Biochemist: The target is the tyrosine recombinase XerD from an uncultured Acetatifactor species: MKTTDFAECLTAFLKIYLSSRNMSENTVKSYRDTFKLILVFSEEQYHISAERLTLEKFNSDFIENFLMWLNTNRDNSVSTQNQRLAAIHAFIHYIKTRKPEYLFQNQRILEISSLRQPQPELAYLTAETVKSVIAEISMTTRFGRRDAVLLSLLYDSAARVQELTDLRVRDVRLVKPYTVTLTGKGNKARTVPISTNMAEILKSYIKENHLSVNEKLDYPLFFNHQRHKMTRAGIA

The starting minibinder is: MRRSRQASNMIEILEFFLEMSPYVSVEQMEEALREAEEASRGLSPEDRRIVNRVLRRFRRRLREMKREQ

The two are predicted to dock like this:
């Protein structure tokens, strides 16, 4: 059985981590998962089986098409795509000095930039920028104040927008310790601490919207004009 | 906390080698086995039990590959 130079280099690269105590479990898992996906992509889109994939074919065009394939066919998260690119760059750094015949090809792969962040623009802003955006929201209307509270919580909790639109009044704890309970992908709930300042903001919001009574515990915390939970499009 | 970082890394990599086994040489699989066996000597008894389950699968696959040569 012939082994390609890609397979030889990949196995040599991954062997380094068999005894590693310093590499996080998530990093090694990310590397393994990335190269498994690359083999799937190569077979499905290029009709190149793993036994025929060479370093010559593992070029910048191939990598850019792989990243596009991930966006279209798998996970649409830019954060995940940046993790995949990081794994590829780690592999390229490993082979650079060992395979000088691919110097220009490998340099072009290293020049592929990180994609834009996939999170809502609001979640990545600095504290000063978030304050600036909130200051531009009209505080004279009930929905303007709602939007300001939503943006504040998005920043304070580092939640995804969908997780906040799914929040119910019962999911917010406004006695110490102050927390919110978020339900993420796969219906996995997590409880996240919030600041005292954020808790005071939420107390005022709940009072203003008459949400403090027990029969409203299952109501959406953030709702539209018709008292339904907000959609992701309505927030964007 | 159920297993050490080293044991988890070993399992992930050994499982990937098993998946790659149709495409890699017997010598590459043997080298990976030697390194994994050496690294496993430093593991706790519980971690070594978990890793040994993967190593048994790895040794079985390696024997199968040698018969196919």
């Amino acid at each position: 059985m012939k082994t390609t130079d890609f397979a030889e280099c990949l196995t040599a690269f991954l062997k380094i981590y068999l005894s590693s105590r310093n590499m996080s479990e998530n990093t090694v898992k990310s590397y393994r998962d990335t190269f498994k996906l690359i083999l799937v992509f190569s077979e499905e889109q290029y009709h190149i089986s793993a036994e025929r994939l060479t370093l010559e074919k593992f070029n910048s065009d191939f990598i850019e098409n792989f990243l596009m394939w991930l966006n279209t066919n798998r996970d649409n998260s830019v954060s995940t795509q940046n993790q995949r690119l990081a794994a590829i760059h780690a592999f390229i750094h490993y082979i650079k000095t060992r395979k000088p015949e691919y110097l220009f090809q490998n340099q072009r792969i290293l020049e592929i930039s990180s994609l834009r962040q996939p999170q809502p623009e609001l979640a990545y802003l600095t504290a000063e920028t978030v304050k600036s955006v909130i200051a531009e929201i009209s505080m004279t209307t009930r929905f303007g104040r709602r939007d300001a509270v939503l943006l504040s919580l998005l920043y304070d909790s580092a939640a995804r927008v969908q997780e906040l639109t799914d929040l119910r009044v019962r999911d917010v704890r406004l006695v110490k310790p102050y927390t919110v309970t978020l339900t993420g992908k796969g219906n996995k709930a997590r409880t996240v601490p919030i600041s005292t300042n954020m808790a005071e903001i939420l107390k005022s919001y709940i009072k203003e919207n008459h949400l403090s009574v027990n029969e409203k515990l299952d109501y959406p915390l953030f709702f539209n004009h018709q008292r339904h939970k907000m959609t992701r499009a309505g927030i964007a | 906390m159920r297993r050490s970082r080293q044991a988890s890394n070993m399992i992930e990599i050994l499982e990937f080698f098993l998946e790659m086994s149709p495409y890699v040489s017997v010598e590459q699989m043997e080298e990976a086995l030697r390194e994994a066996e050496e690294a496993s000597r430093g593991l706790s008894p519980e971690d070594r039990r978990i890793v040994n389950r993967v190593l048994r699968r790895f040794r079985r696959r390696l024997r199968e590959m040698k018969r196919e040569q």

Structural biologist: Nothing here has been made or tested; all structures and binding effects are predictions.

Biochemist: The first round puts P22Y and Y23I in the binder's first helix. The starting design has no reliable pose, so the old residues have no known partners. Would ordering this give me a better binder?

Structural biologist: Yes, a far better one is predicted. Y22 and I23 both rest against target A50 and E51, and I23 also reaches A7. Removing proline may steady the helix while the new side chains cover this patch, but I can't separate their effects. This becomes the current lead.

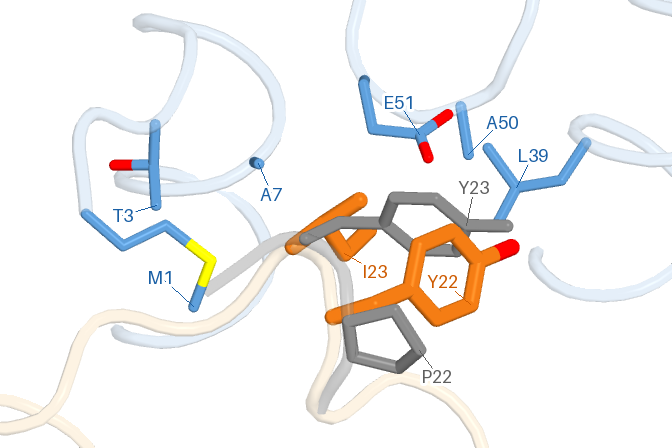
P22Y and Y23I near target A7, A50 and E51, with old side chains gray, new ones orange and target residues blue. Throughout, dashed lines are the polar contacts of just the one model drawn; a bond that most other predictions lack is treated as absent in the text.

Biochemist: Binder L14 lies against target L18. Is L14V bad news for binding?

Structural biologist: Yes, very bad news in the prediction. Valine only grazes L18, probably because it is too short. Polar contacts gained elsewhere, with target T3 and K15, don't compensate.

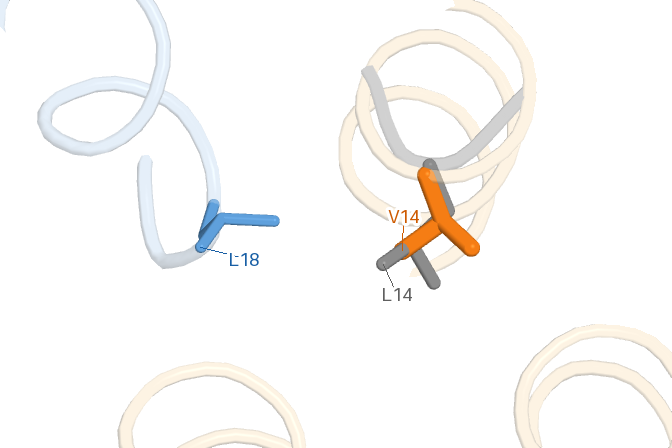
L14V beside target L18.

Biochemist: E31, in the binder's second helix, leans on target K15. Is binding preserved, improved or reduced following E31R?

Structural biologist: Sharply reduced, as modelled, and the binder no longer docks convincingly. A positive charge beside that lysine is probably repelled.

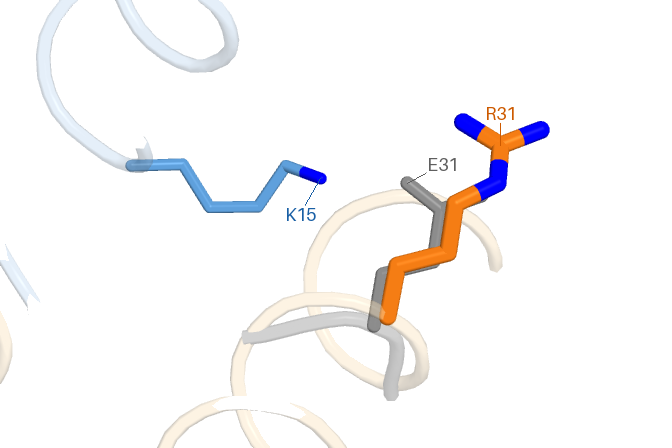
E31R beside target K15.

Biochemist: Back to binder L14 and its contact with target L18. Would L14I give me a better binder?

Structural biologist: No, a worse one is expected, though the drop is smaller than with valine. Isoleucine also scarcely reaches L18. Both replacements branch near the backbone, so leucine's shape seems to matter as well as its size.

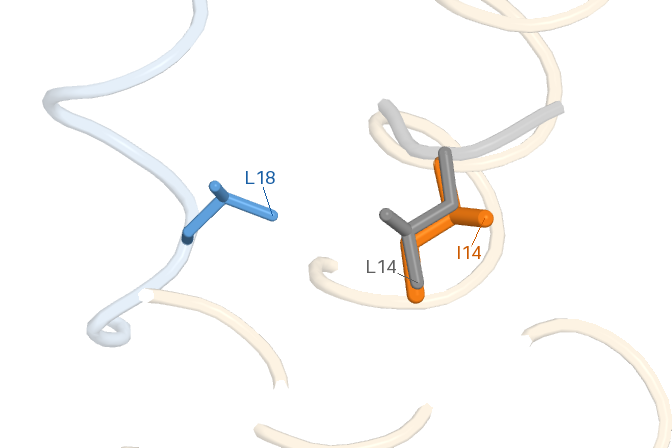
L14I beside target L18.

Biochemist: Binder E15 forms a salt bridge with target R32, and E31 touches target K15. Is E15Q with E31K bad news?

Structural biologist: Yes, predicted binding is far worse, with no dependable pose. Another positive charge at position 31 fits the repulsion idea, although E15Q could contribute.

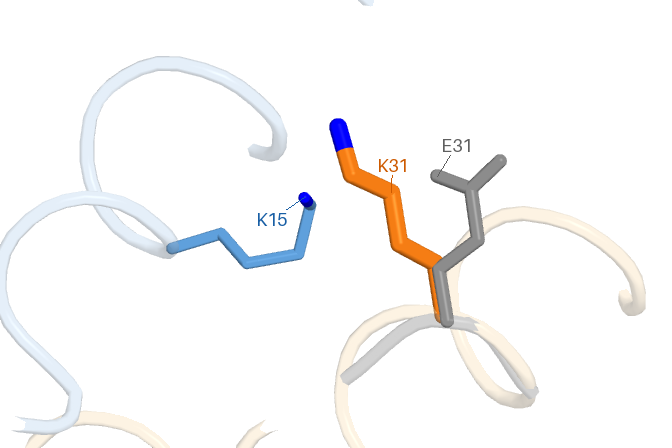
E31K near target K15, with the variant laid onto the earlier design's pose.

Biochemist: Binder N9 hydrogen-bonds to the target backbone at S20 and M23 and touches V28, while binder A39 meets target S19. How does binding fare with N9H and A39Y?

Structural biologist: The computed binding is greatly reduced, and the pose becomes uncertain. Histidine may not reproduce asparagine's hydrogen bonds, or tyrosine may be too bulky for alanine's place.

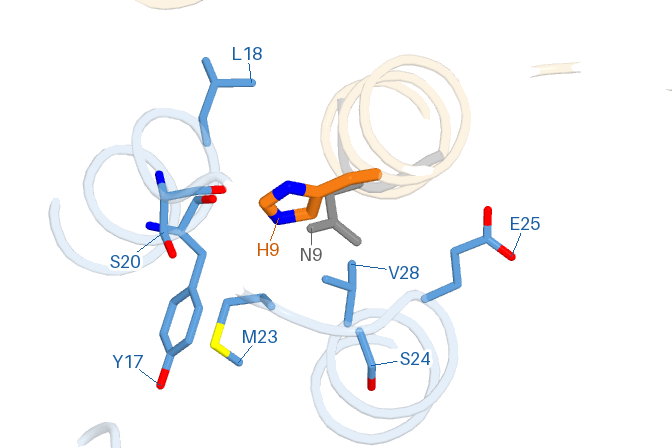
N9H among target S20, M23 and V28.

Biochemist: Binder Q28 hydrogen-bonds to the backbone of target E8 and lies against E8 and T11. Would Q28K be a better binder to order?

Structural biologist: No, it is predicted to be far worse, without a clear docking position. Lysine might seem suited to a nearby glutamate, but the hydrogen bond here is to the backbone, which the amide probably fits better.

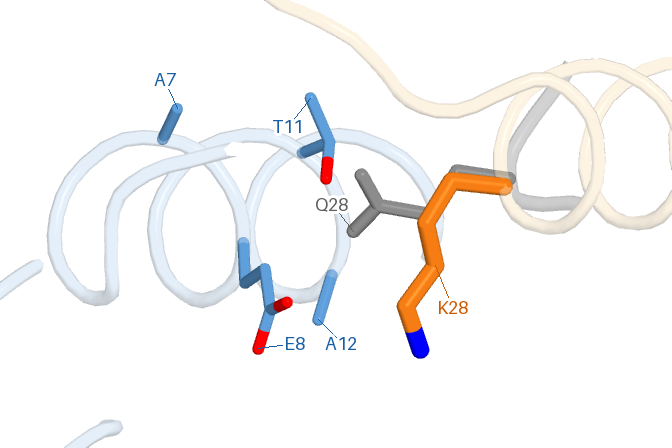
Q28K near target E8 and T11.

Biochemist: Binder E12 and E15 both form salt bridges with target R32, and E12 also touches K29. Are E12Y and E15L bad news?

Structural biologist: Yes, very bad for predicted binding, and no trustworthy pose remains. Stripping both acids from this basic patch is the likely cause, though neither mutation is isolated.

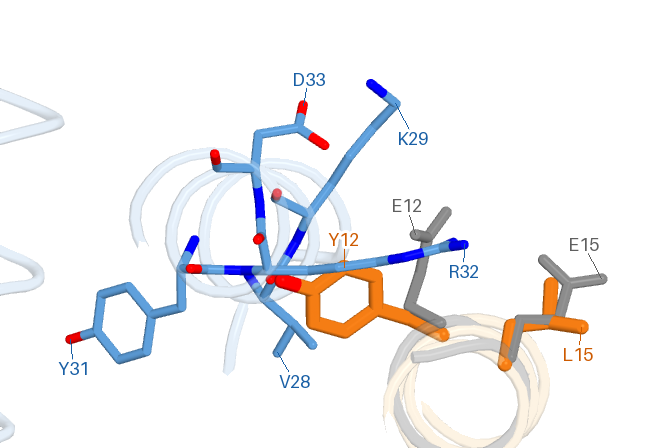
E12Y and E15L near target K29 and R32, with the variant laid onto the earlier design's pose.

Biochemist: Binder Q6 touches target S19 and R21, and Y22 covers target A50 and E51. Is binding preserved, improved or reduced by Q6A with Y22P?

Structural biologist: Greatly reduced in the model. A6 merely brushes target L18, S20 and R21, and P22 holds no consistent contact. This suggests that tyrosine contributed to the first round's gain, but shortening Q6 may also hurt.

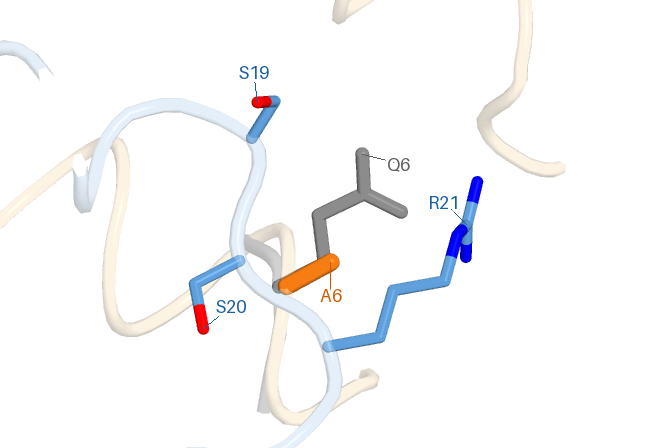
Q6A beside target S19, S20 and R21.

Biochemist: Binder R5 skims the target loop from S20 to S24, and E15 pairs with target R32. Would R5I with E15S give me a better binder?

Structural biologist: No, a roughly equivalent one is predicted, so the current lead stays. I5 lightly touches target M23 and E25, S15 has no stable partner, and binder N9 loses its hydrogen bond to M23. The E15 bridge looks dispensable, which points toward E31K and E12Y in the earlier pairs, without proving it.

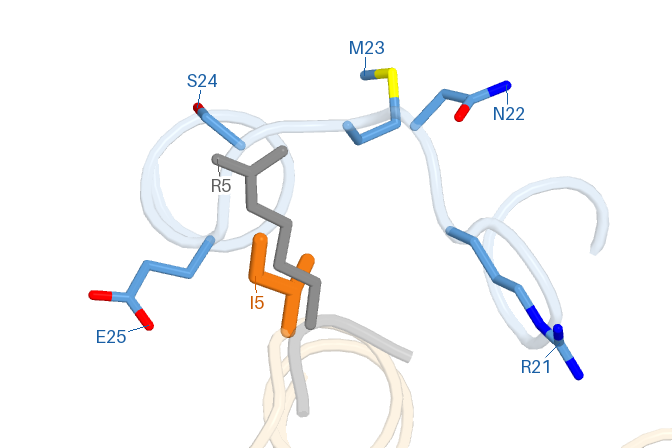
R5I near target M23, S24 and E25.

Biochemist: Binder E12 meets target K29 and R32, while I13 nestles against target L14, L18 and V28. Is E12P with I13Y bad news?

Structural biologist: Yes, expected binding falls steeply and the docking becomes unreliable. Proline removes the charge and may distort the helix, while tyrosine may crowd that hydrophobic patch. Either could be enough.

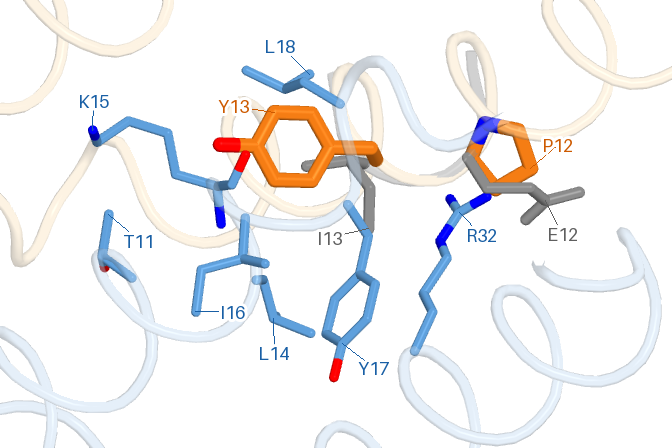
E12P and I13Y near target L14, L18 and R32, with the variant laid onto the earlier design's pose.

Biochemist: Binder Q6 contacts target S19 and R21, and S8 hydrogen-bonds to target E25. What happens to binding with Q6E and S8R?

Structural biologist: It is predicted to be much reduced. R8 forms a salt bridge with E25, but E6 only skirts target S19 and S20. That looser contact or arginine's bulk may be responsible; a new salt bridge is no guarantee of a gain.

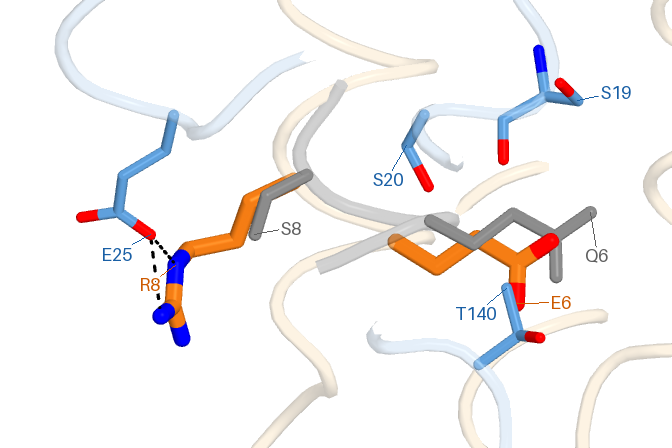
Q6E and S8R near target S19, S20 and E25, with the old binder laid onto the new pose.

Biochemist: Binder F17 presses against target T11 and K15. Would ordering F17L give me a better binder?

Structural biologist: Yes, a better one by prediction. L17 makes only light contact with target T11 and L14, but its neighbours shift: binder F16 moves from target L10 to F35, and binder M20 from L39 to L10. The smaller side chain may let the helix settle, although similar shifts accompanied L14I, so they don't fully explain the gain. F17L joins the current lead.

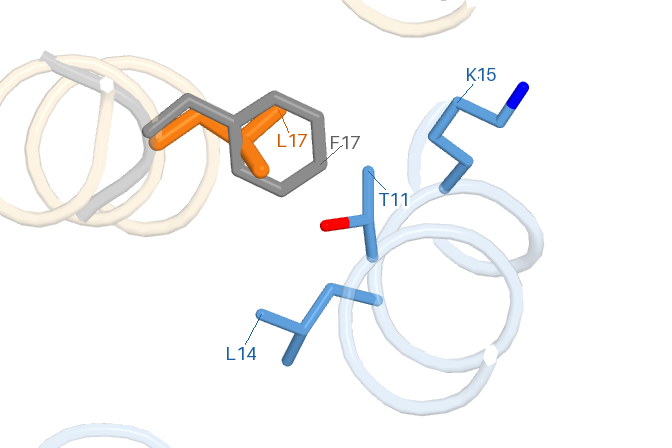
F17L near target T11, L14 and K15.

Biochemist: Binder M20 now touches target L10, and binder A32 touches target K15. Are M20I and A32V bad news?

Structural biologist: No, they are good news for modelled binding. I20 just brushes target L10 and L39, and V32 keeps the K15 contact. Binder E35 gains a salt bridge with K15, while binder E15 and E19 lose theirs with R32. The second helix may sit better around K15, but neither mutation can take the credit alone. Both enter the current lead.

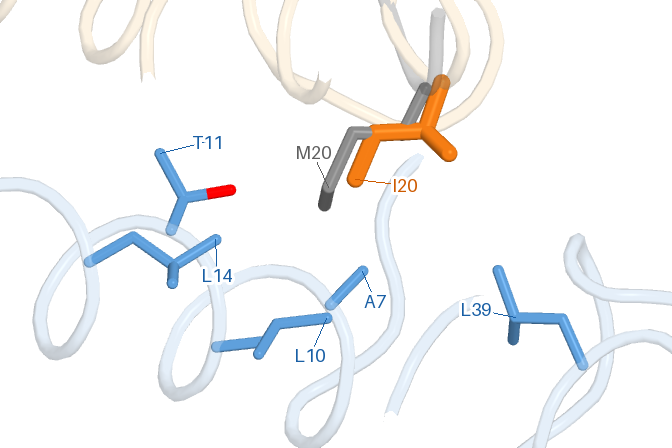
M20I near target L10 and L39.

Biochemist: Binder R5 rests on target M23 and S24, and Q6 on target S19 and R21. Is binding preserved, improved or reduced following R5E and Q6N?

Structural biologist: Preserved, according to the prediction. E5 grazes target M23, S24 and E25, and N6 grazes S20 and R21. Even a charge reversal is tolerated, suggesting that position 5 contributes little. The current lead stays.

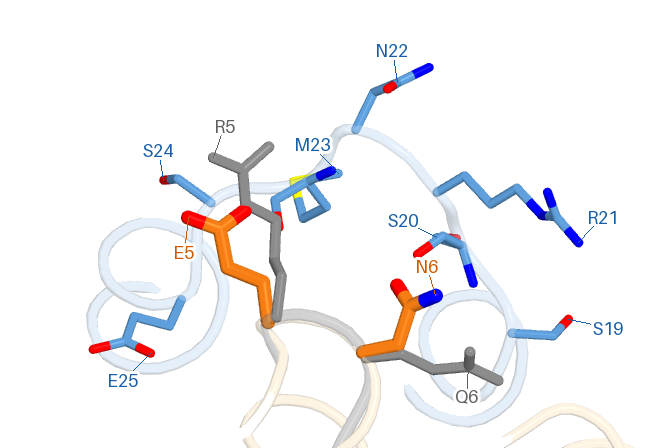
R5E and Q6N along target S19 to E25.

Biochemist: Which design is best overall?

Structural biologist: The one carrying F17L, M20I, P22Y, Y23I and A32V, with a confident modelled interface and far better predicted binding than the start: MRRSRQASNMIEILEFLLEISYIVSVEQMEEVLREAEEASRGLSPEDRRIVNRVLRRFRRRLREMKREQ

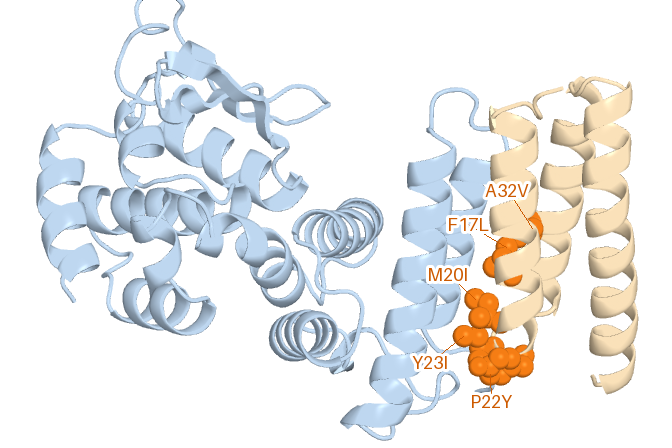
The final complex, with the target pale blue, the binder pale orange and side chains that differ from the start as orange spheres.

Biochemist: What does this target want from a binder?

Structural biologist: The predictions favor a hydrophobic face on the first helix. Binder I13 and F16 meet target L14, while binder M10, I13 and L14 gather around target L18. Leucine is preferred to valine or isoleucine at binder position 14, and to phenylalanine at 17. Y22 and I23 together cover target A50 and E51, and I20 with V32 is favored as a pair.

Around that face, the models favor amides at binder N9 and Q28 for hydrogen bonds to the target backbone, and acids facing the target's basic residues: E12 for R32, E19 for K36, and E31 and E35 for K15. Binder positions 5 and 15 look more forgiving.

The predictions argue against a positive charge at binder position 31 or lysine at 28. Less certainly, since these came in pairs, they disfavor proline at 12 or 22, losing the acid at 12, and bulkier residues at 8, 9, 13 or 39.